# A nanobody against a Rhodococcus DUF3263 protein

An aspartate on one helix of the DUF3263 domain-containing protein from Rhodococcus sp. 4CII sits amid several side chains of our starting nanobody. Around it lies a mostly helical surface that mixes hydrophobic and charged residues. Every structure and binding outcome here comes from computation, not experiment.

Target sequence: MDMSRVDGFDSSMLEFARRWLPFGGPRAGDILVEFGMTVTQYELRLLALIDSTDSRTMPEADRAKLRAQLVERDSNRRPHLAQP

Starting nanobody: QVQLVESGGGLVQPGGRLRLSCAASGFTSRPILMQWYRQSPGTERELVAAILTRSGLTDYGDSVKGRFTISRDNAKTTVYLEMNSLKPEDTATYYCSARHSYQRYWGRGTQVTVSS

Predicted starting complex, target first:
Amino acid sequence: MDMSRVDGFDSSMLEFARRWLPFGGPRAGDILVEFGMTVTQYELRLLALIDSTDSRTMPEADRAKLRAQLVERDSNRRPHLAQP
Amino acid sequence: QVQLVESGGGLVQPGGRLRLSCAASGFTSRPILMQWYRQSPGTERELVAAILTRSGLTDYGDSVKGRFTISRDNAKTTVYLEMNSLKPEDTATYYCSARHSYQRYWGRGTQVTVSS
């Protein structure tokens, strides 16, 4: 099992994301203060963490809700500006 | 080098089925997310389906849930969109998209027309 993919920093990000889940996610200012990241950096790193196979880091229902939220937010950010 | 190539579009009757394919090549590492979007003239591009490339977990837009299925092959080089119970409202250009290293990549699209 690759437990190194979910270290203390990654666990902090997941816990933070879970806390904000009922509220539609954290604001950009909260992300910057807590992690020094832009919203895009934070959300894409979270998607990568969710894609990892460590079921002990978050209940499946919360993980599914967070995934759907992150995918939706990513799709709204750039879909009509990235024309082929 | 990066290339996304869609195929499988066409004309189909309402209630019909189609299967779209997206062949991805040229990525130096696995994209974190692959997606299908669609766009009709005069509308904004909308997300249809998404798949996380490592786990295979999926999400769908509300308008296609239960009718469309996104999947990938075992080699993770091709992503599919299986479209069932097609409606005239599904008529659009369908685009494959990949999210890699904070960049979004697009295919050129394939046309789906649902008409009697």

Numbering runs sequentially along each chain, without an antibody scheme. Each mutant carries a pair of nanobody substitutions, so neither can be judged alone, and is compared with the template, the best design so far.

At the start, the nanobody's CDR2 loop meets target Asp51 and Arg67, while CDR3 reaches target Leu44 and Asp74. Framework residues Tyr37 and Leu47 rest on target Ser75.

## Around target Asp51

Ile32 to Thr in CDR1, with Thr53 to Leu in CDR2, is predicted to be very harmful to binding. The mutant has no reliable pose. In the template, Ile32 grazes target Leu44, Leu47, Ala48 and Asp51, and Thr53 only brushes Asp51. A hydroxyl at position 32 may suit that largely nonpolar patch poorly, but such light contacts explain little.

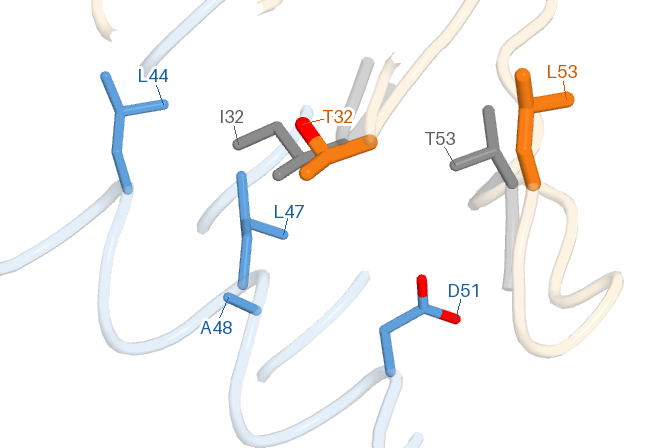
Ile32 to Thr and Thr53 to Leu, overlaid on the template's pose near target Leu44, Leu47, Ala48 and Asp51, with old side chains gray, new ones orange and target residues blue. The close-ups each come from a single predicted structure, whose polar contacts are dashed; a bond that most other predictions lack is treated as absent in the text.

Thr53 to Glu and Gly56 to Ser, both in CDR2, bring a large predicted loss in affinity. No dependable pose emerges. Both original residues lie at the edge of target Asp51, which could repel a glutamate. Glycine also permits backbone angles that serine disfavors, so the loop's shape may be at stake.

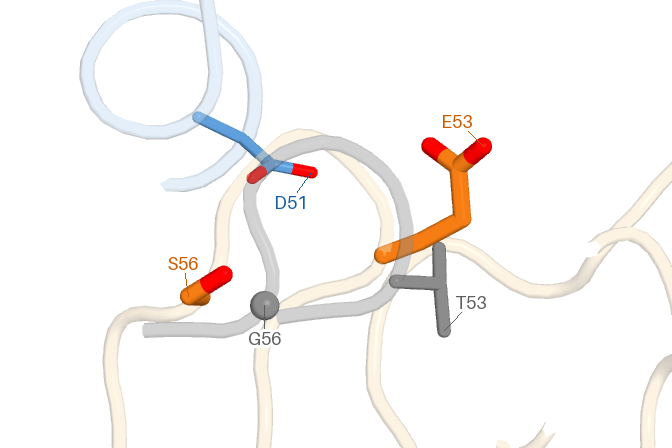
Thr53 to Glu and Gly56 to Ser, overlaid on the template's pose beside target Asp51.

## Target Arg67 and Asp74

With Leu57 to His in CDR2 and Arg99 to Lys in CDR3, predicted binding suffers badly. The mutant finds no convincing placement. Leu57 had leaned on target Arg67, while Arg99 lay against target Leu44 and formed a salt bridge with Asp74. Lysine keeps the charge but lacks arginine's flat guanidinium group, which may be needed to serve both partners.

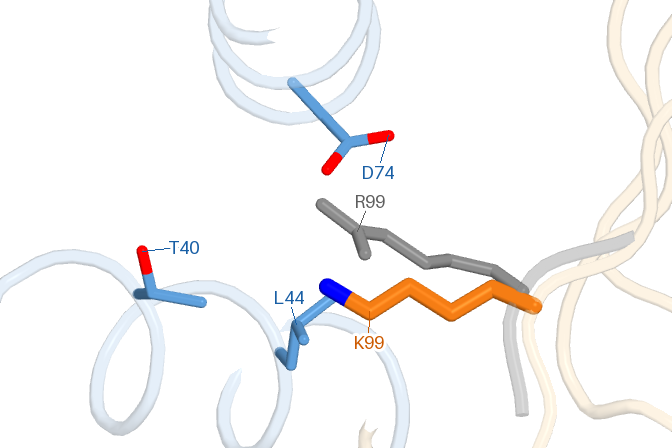
Arg99 to Lys, overlaid on the template's pose with target Thr40, Leu44 and Asp74.

Arg54 to Phe in CDR2, paired with Arg99 to Lys, is also expected to do severe harm. Again the pose is unresolved. The template's Arg54 touches target Ser52 and hydrogen bonds through its backbone to Asp51, and phenylalanine removes a positive charge near that acid. The shared Lys99 is a suspect in both mutants, though unproven.

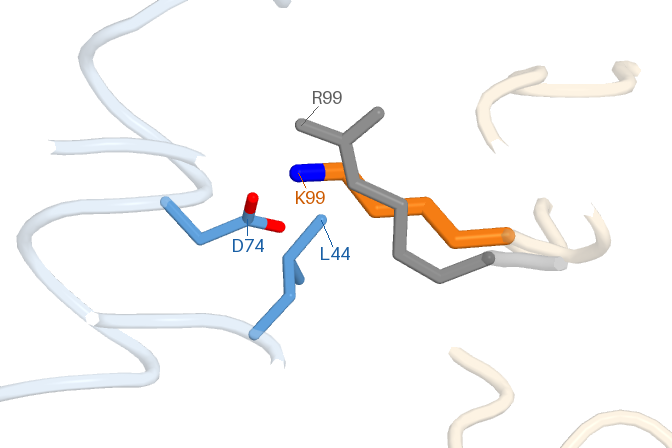
Arg99 to Lys, overlaid on the template's pose with target Leu44 and Asp74.

The mutant combining Arg54 to His with Arg104 to Ile in CDR3 shows a predicted drop in affinity. Arg104 had held target Asp74 by a salt bridge and a hydrogen bond to its backbone, and isoleucine's side chain can make neither. The nanobody adopts a different pose: Ile104 now lies on target Asp51 and Ser52, and His54 on Asp74. The two positions have traded sites, suggesting that the arginines help set the orientation.

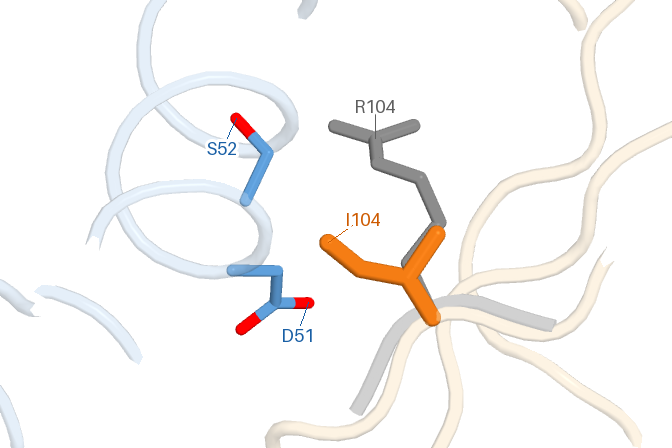
Arg104 to Ile near target Asp51 and Ser52, with the template overlaid on the mutant's pose.

For Leu57 to Glu and Asp59 to Trp, both in CDR2, predicted binding improves greatly. Glu57 keeps leucine's packing on target Arg67 and adds salt bridges to Arg63 and Arg67, though it comes close to target Glu60. Asp59 had paired with Arg67 and touched Ala68. Trp59 instead covers target Ala68, Val71 and Glu72, and hydrogen bonds to Glu72.

The acid has in effect moved to where it reaches both arginines, plausibly freeing position 59 to bury nonpolar surface. Elsewhere, nanobody Arg30 gains a salt bridge to target Asp51, while nanobody Ser55 stops packing on it. This mutant becomes the template.

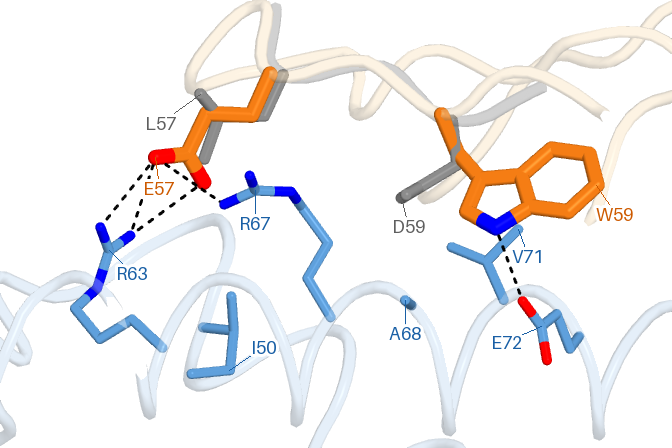
Asp59 to Trp and Leu57 to Glu with target Ile50, Arg63, Arg67, Ala68, Val71 and Glu72.

Arg54 to Trp with Arg104 to Lys is modelled as highly detrimental to binding. Lys104 preserves both kinds of bond to target Asp74, and Trp54 keeps the backbone hydrogen bond and packing at target Asp51. What disappears is position 54's contact with target Ser52 and nanobody Arg30's salt bridge to Asp51. Those losses may contribute, but they hardly explain the size of the decline.

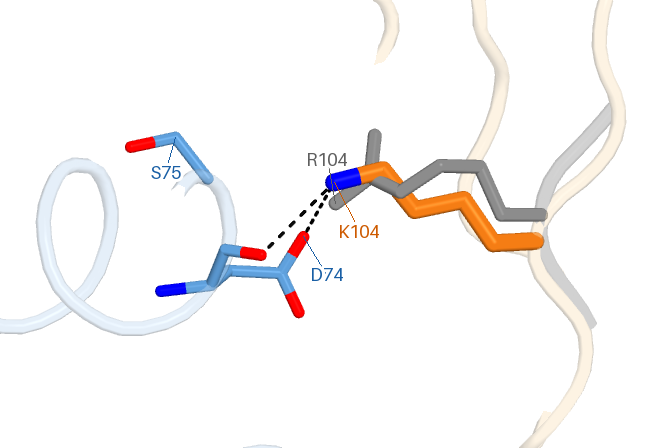
Arg104 to Lys beside target Asp74 and Ser75.

## Target Asp51 and the loop beyond it

Arg30 to Phe in CDR1, together with Arg54 to Ala, gives a steep predicted loss in affinity. Phe30 makes no lasting target contact, so the salt bridge to Asp51 is gone. Ala54 retains the backbone hydrogen bond, which needs no particular side chain, but no longer packs on target Asp51 or Ser52. The effects spread: nanobody Ile32 leaves target Leu47 and Ala48, and Glu57 loses its bridge to target Arg63.

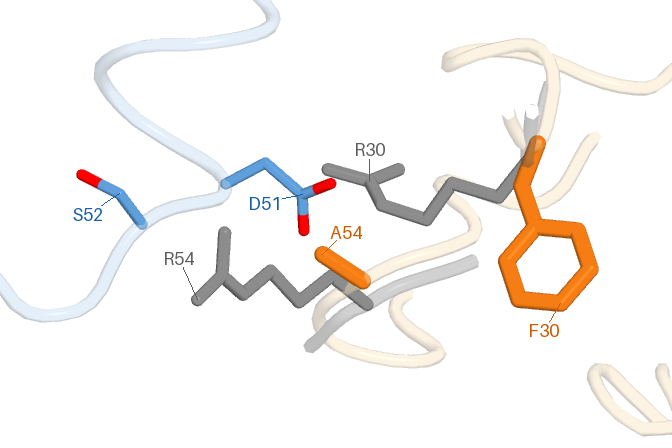
Arg54 to Ala and Arg30 to Phe beside target Asp51 and Ser52.

With Ile32 to Val and, in CDR2, Ser55 to Met, predicted binding improves. The smaller Val32 stays on target Ala48 but lets go of Leu47. Met55 gives up serine's side-chain hydrogen bond to target Asp51, keeps the backbone one, and stretches across Asp51, Ser52, Thr53 and Arg56. That broader coverage probably outweighs the lost bond. Nanobody Trp106 also picks up target Gln83, and both substitutions enter the template.

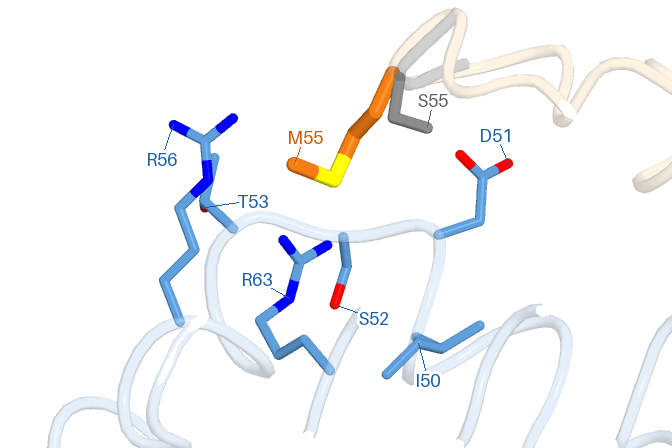
Ser55 to Met with target Ile50, Asp51, Ser52, Thr53, Arg56 and Arg63.

Met55 to Ser, along with Tyr102 to Gly in CDR3, is predicted to damage binding heavily. Serine recovers its hydrogen bond to target Asp51 but abandons Ser52, Thr53 and Arg56. Tyr102 had covered target Thr40, Gln41 and Leu44, whereas glycine scarcely reaches Leu44. The Trp106 contact also goes. New contacts from nanobody Leu52 to target Ile50, and from the Thr58 backbone to target Arg67, apparently cannot replace so much packing.

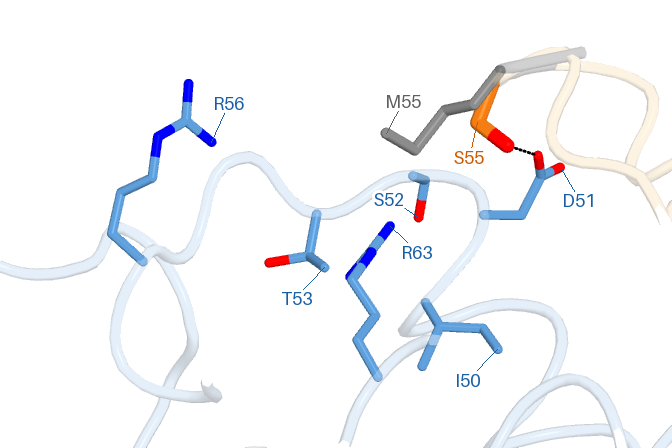
Met55 to Ser with target Ile50, Asp51, Ser52, Thr53, Arg56 and Arg63.

Arg30 to Tyr plus Met55 to Arg yields a loss in computed affinity. Tyr30 forfeits the salt bridge to target Asp51 and settles on nothing else. Arg55 still lies along target Asp51 to Thr53, trades Arg56 for Asp54 and hydrogen bonds to the Thr53 backbone, but puts its charge near target Arg63. The lost bridge and that repulsion may outweigh added contacts from nanobody Arg54 to target Ser52 and Thr58 to target Arg67.

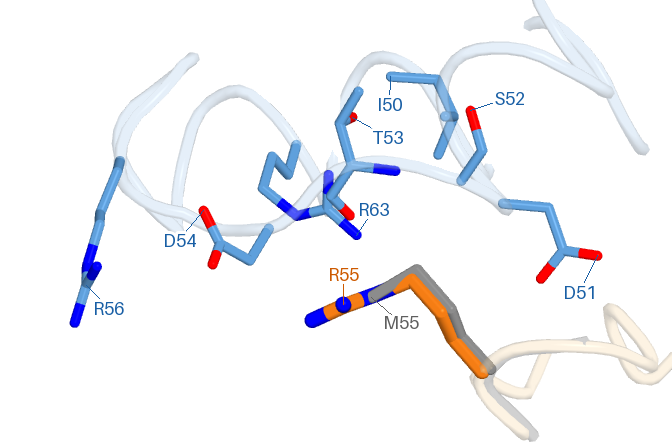
Met55 to Arg with target Ile50 through Asp54, Arg56 and Arg63.

## The helical face from target Thr40 to Asp74

When Trp59 to Arg accompanies Tyr102 to Met, predicted binding suffers severely. No trustworthy pose remains. The mutant removes the ring covering target Ala68, Val71 and Glu72 and the ring covering Thr40, Gln41 and Leu44. Arginine could in principle pair with Glu72, but flexible chains may be poor replacements for broad, rigid surfaces.

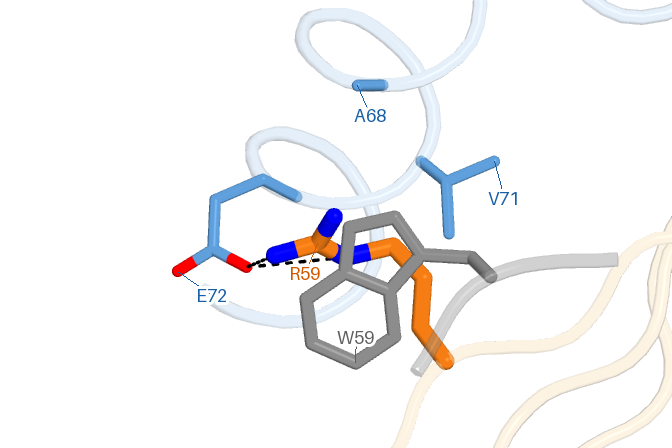
Trp59 to Arg with target Ala68, Val71 and Glu72.

Leu52 to Tyr and Gly56 to Asp, both in CDR2, are expected to harm binding greatly. The complex cannot be placed with confidence. Leu52 had nestled against target Asp51 and Arg67, where tyrosine may be hard to accommodate. Asp56 would both restrict the backbone and bring a like charge toward target Asp51.

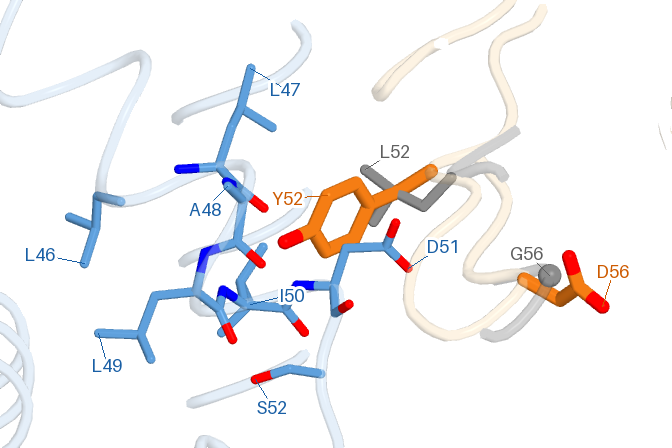
Leu52 to Tyr and Gly56 to Asp, overlaid on the template's pose along target Leu46 through Ser52.

Val32 to Phe, with Thr58 to Asp in CDR2, produces a large predicted fall in affinity. Locally both gain: Phe32 reaches target Leu47 as well as Ala48, and Asp58 forms a backbone hydrogen bond to target Arg67, which threonine only skimmed. But the pose shifts, costing nanobody Arg30 its bridge to target Asp51 and Met55 its hold on target Thr53 and Arg56. The bulky ring may be wedging the nanobody out of position.

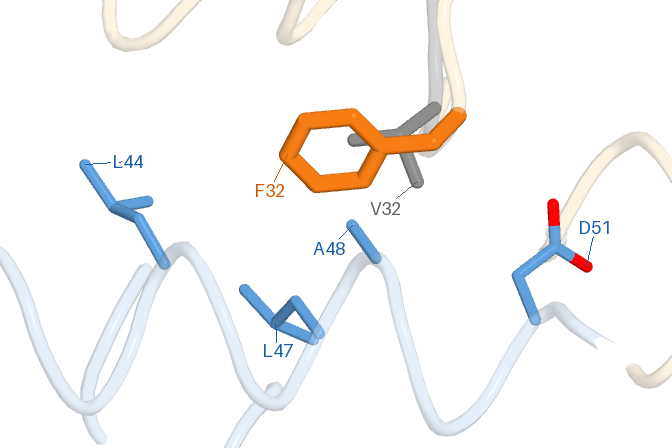
Val32 to Phe with target Leu44, Leu47, Ala48 and Asp51.

With Leu52 to Phe and Glu57 to Asp, predicted binding strengthens. Phe52 keeps leucine's contacts with target Asp51 and Arg67 and extends to Leu47, Ile50 and Val71, seemingly filling a hydrophobic hollow between helices. The shorter Asp57 retains the packing on target Arg67 and the bridges to Arg63 and Arg67, without crowding Glu60. Nanobody Gln35 gains a hydrogen bond to target Asp74, while Trp106 leaves target Gln83. This mutant is the new template.

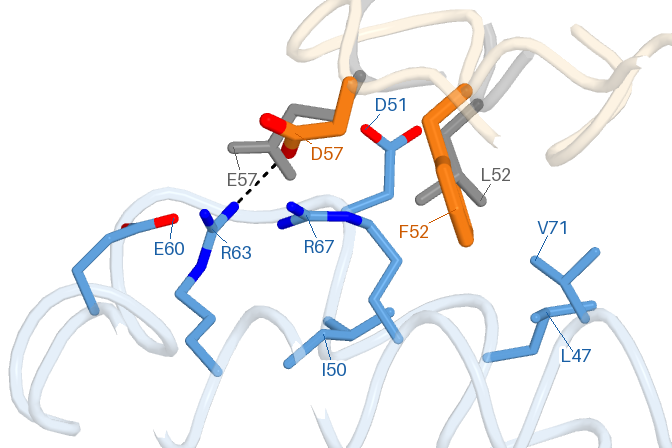
Leu52 to Phe and Glu57 to Asp with target Leu47, Ile50, Asp51, Glu60, Arg63, Arg67 and Val71.

Arg30 to Gly and Leu33 to Val, both in CDR1, are predicted to be harmful to binding. Glycine cannot bridge to target Asp51, and Val33 touches target Leu47 where leucine had reached Val71. Nanobody Gln35 loses its bond to target Asp74, although Arg54 gains packing on target Asp51. As with phenylalanine and tyrosine at position 30, the missing salt bridge is a likely contributor.

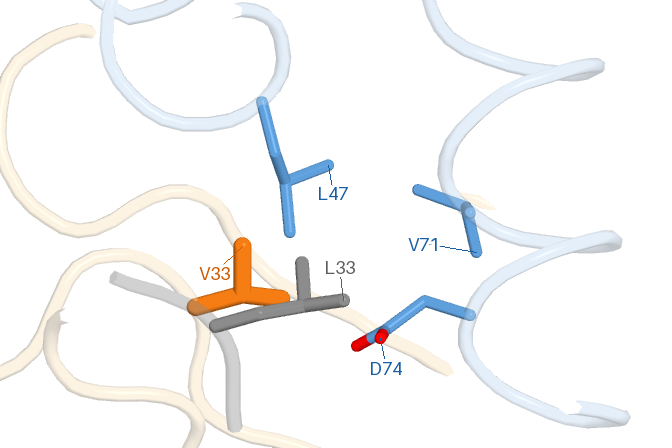
Leu33 to Val with target Leu47, Val71 and Asp74.

Val32 to Asn with Phe52 to Tyr leads to a major loss in modelled affinity. The mutant lacks a credible pose. In this template, Val32 rests on target Leu47 and Ala48, and Phe52 occupies the neighboring hollow. Both substitutions bring polar groups to nonpolar surfaces, where they may shed water without finding hydrogen-bond partners.

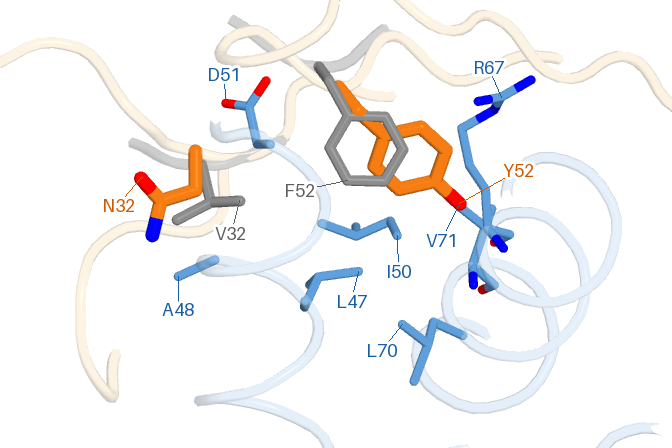
Phe52 to Tyr and Val32 to Asn, overlaid on the template's pose near target Leu47, Ala48, Ile50, Asp51, Arg67, Leu70 and Val71.

For Leu33 to Ile together with Phe52 to Tyr, predicted binding deteriorates sharply. The pose is again undetermined. Isoleucine branches closer to the backbone than leucine and may miss target Val71. Still, every mutant carrying Tyr52 has lacked a reliable pose, whatever its partner, which suggests that the hollow does not tolerate the extra hydroxyl.

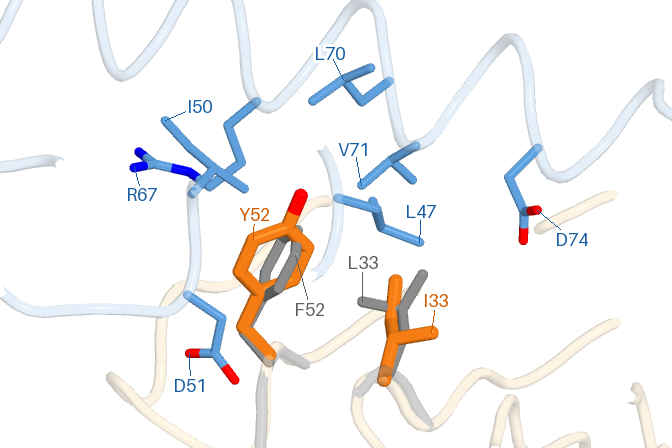
Phe52 to Tyr and Leu33 to Ile, overlaid on the template's pose near target Leu47, Ile50, Asp51, Arg67, Leu70, Val71 and Asp74.

Arg99 to Glu and Tyr102 to Trp, both in CDR3, are predicted to be deeply harmful to binding. No pose can be trusted. Arg99 sits near the like-charged target Arg77, which glutamate might welcome, but it also packs on Leu44 and bridges to Asp74, which would repel an acid. Tryptophan may additionally fit poorly where tyrosine covers target Thr40, Gln41 and Leu44.

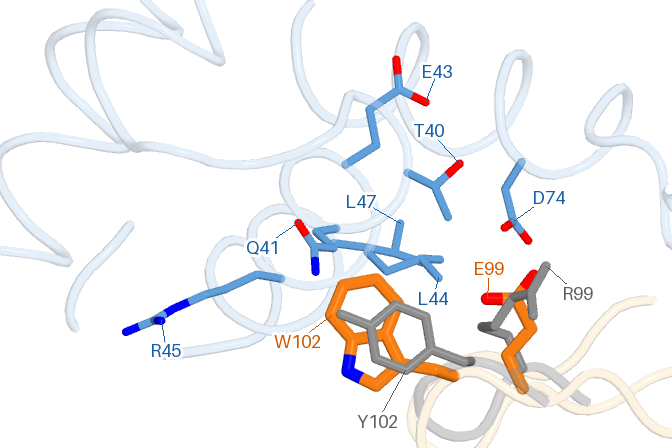
Tyr102 to Trp and Arg99 to Glu, overlaid on the template's pose near target Thr40, Gln41, Glu43, Leu44, Arg45, Leu47 and Asp74.

## The whole interface

The best design overall carries Ile32 to Val, Leu52 to Phe, Ser55 to Met, Leu57 to Asp (by way of Glu) and Asp59 to Trp. It is predicted to bind far better than the starting nanobody, and its interface is modelled with confidence.

Final nanobody: QVQLVESGGGLVQPGGRLRLSCAASGFTSRPVLMQWYRQSPGTERELVAAIFTRMGDTWYGDSVKGRFTISRDNAKTTVYLEMNSLKPEDTATYYCSARHSYQRYWGRGTQVTVSS

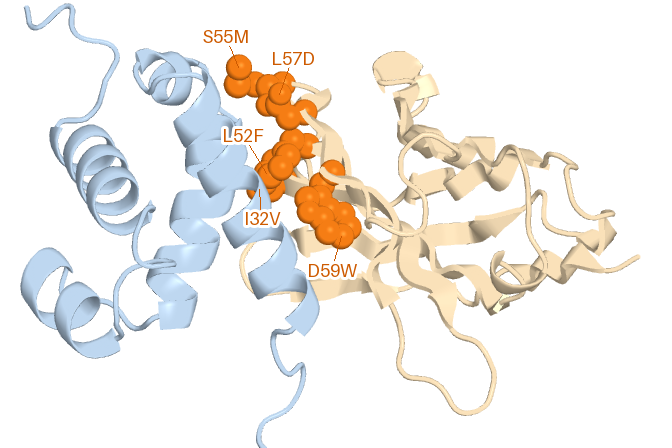
The final complex, with the target pale blue, the nanobody pale orange and side chains that differ from the start as orange spheres.

The predictions favor a hydrophobic center ringed by matched charges, though each preference is inferred from paired substitutions. In the center, nanobody Phe52 sits among target Leu47, Ile50 and Val71. A modest aliphatic residue at position 32 meets target Leu47 and Ala48, and Leu33 meets target Val71. Broad packing comes from nanobody Trp59 on target Ala68, Val71 and Glu72, Tyr102 on target Thr40, Gln41 and Leu44, and the long, neutral Met55 over target Asp51 and the residues beyond.

Around the rim, they favor an acid at nanobody position 57, preferably aspartate, facing target Arg63 and Arg67. They favor arginines at positions 30 and 54 beside target Asp51, and at 99 and 104 beside target Asp74, where lysine shows no sign of being an adequate stand-in.

The modelled results argue against tyrosine at nanobody position 52, polar or bulky residues at 32, a positive charge at 55, and replacing Thr53 or Gly56. They also discourage giving up the rings at 59 and 102, or adding local contacts at the cost of the pose that supports the rest.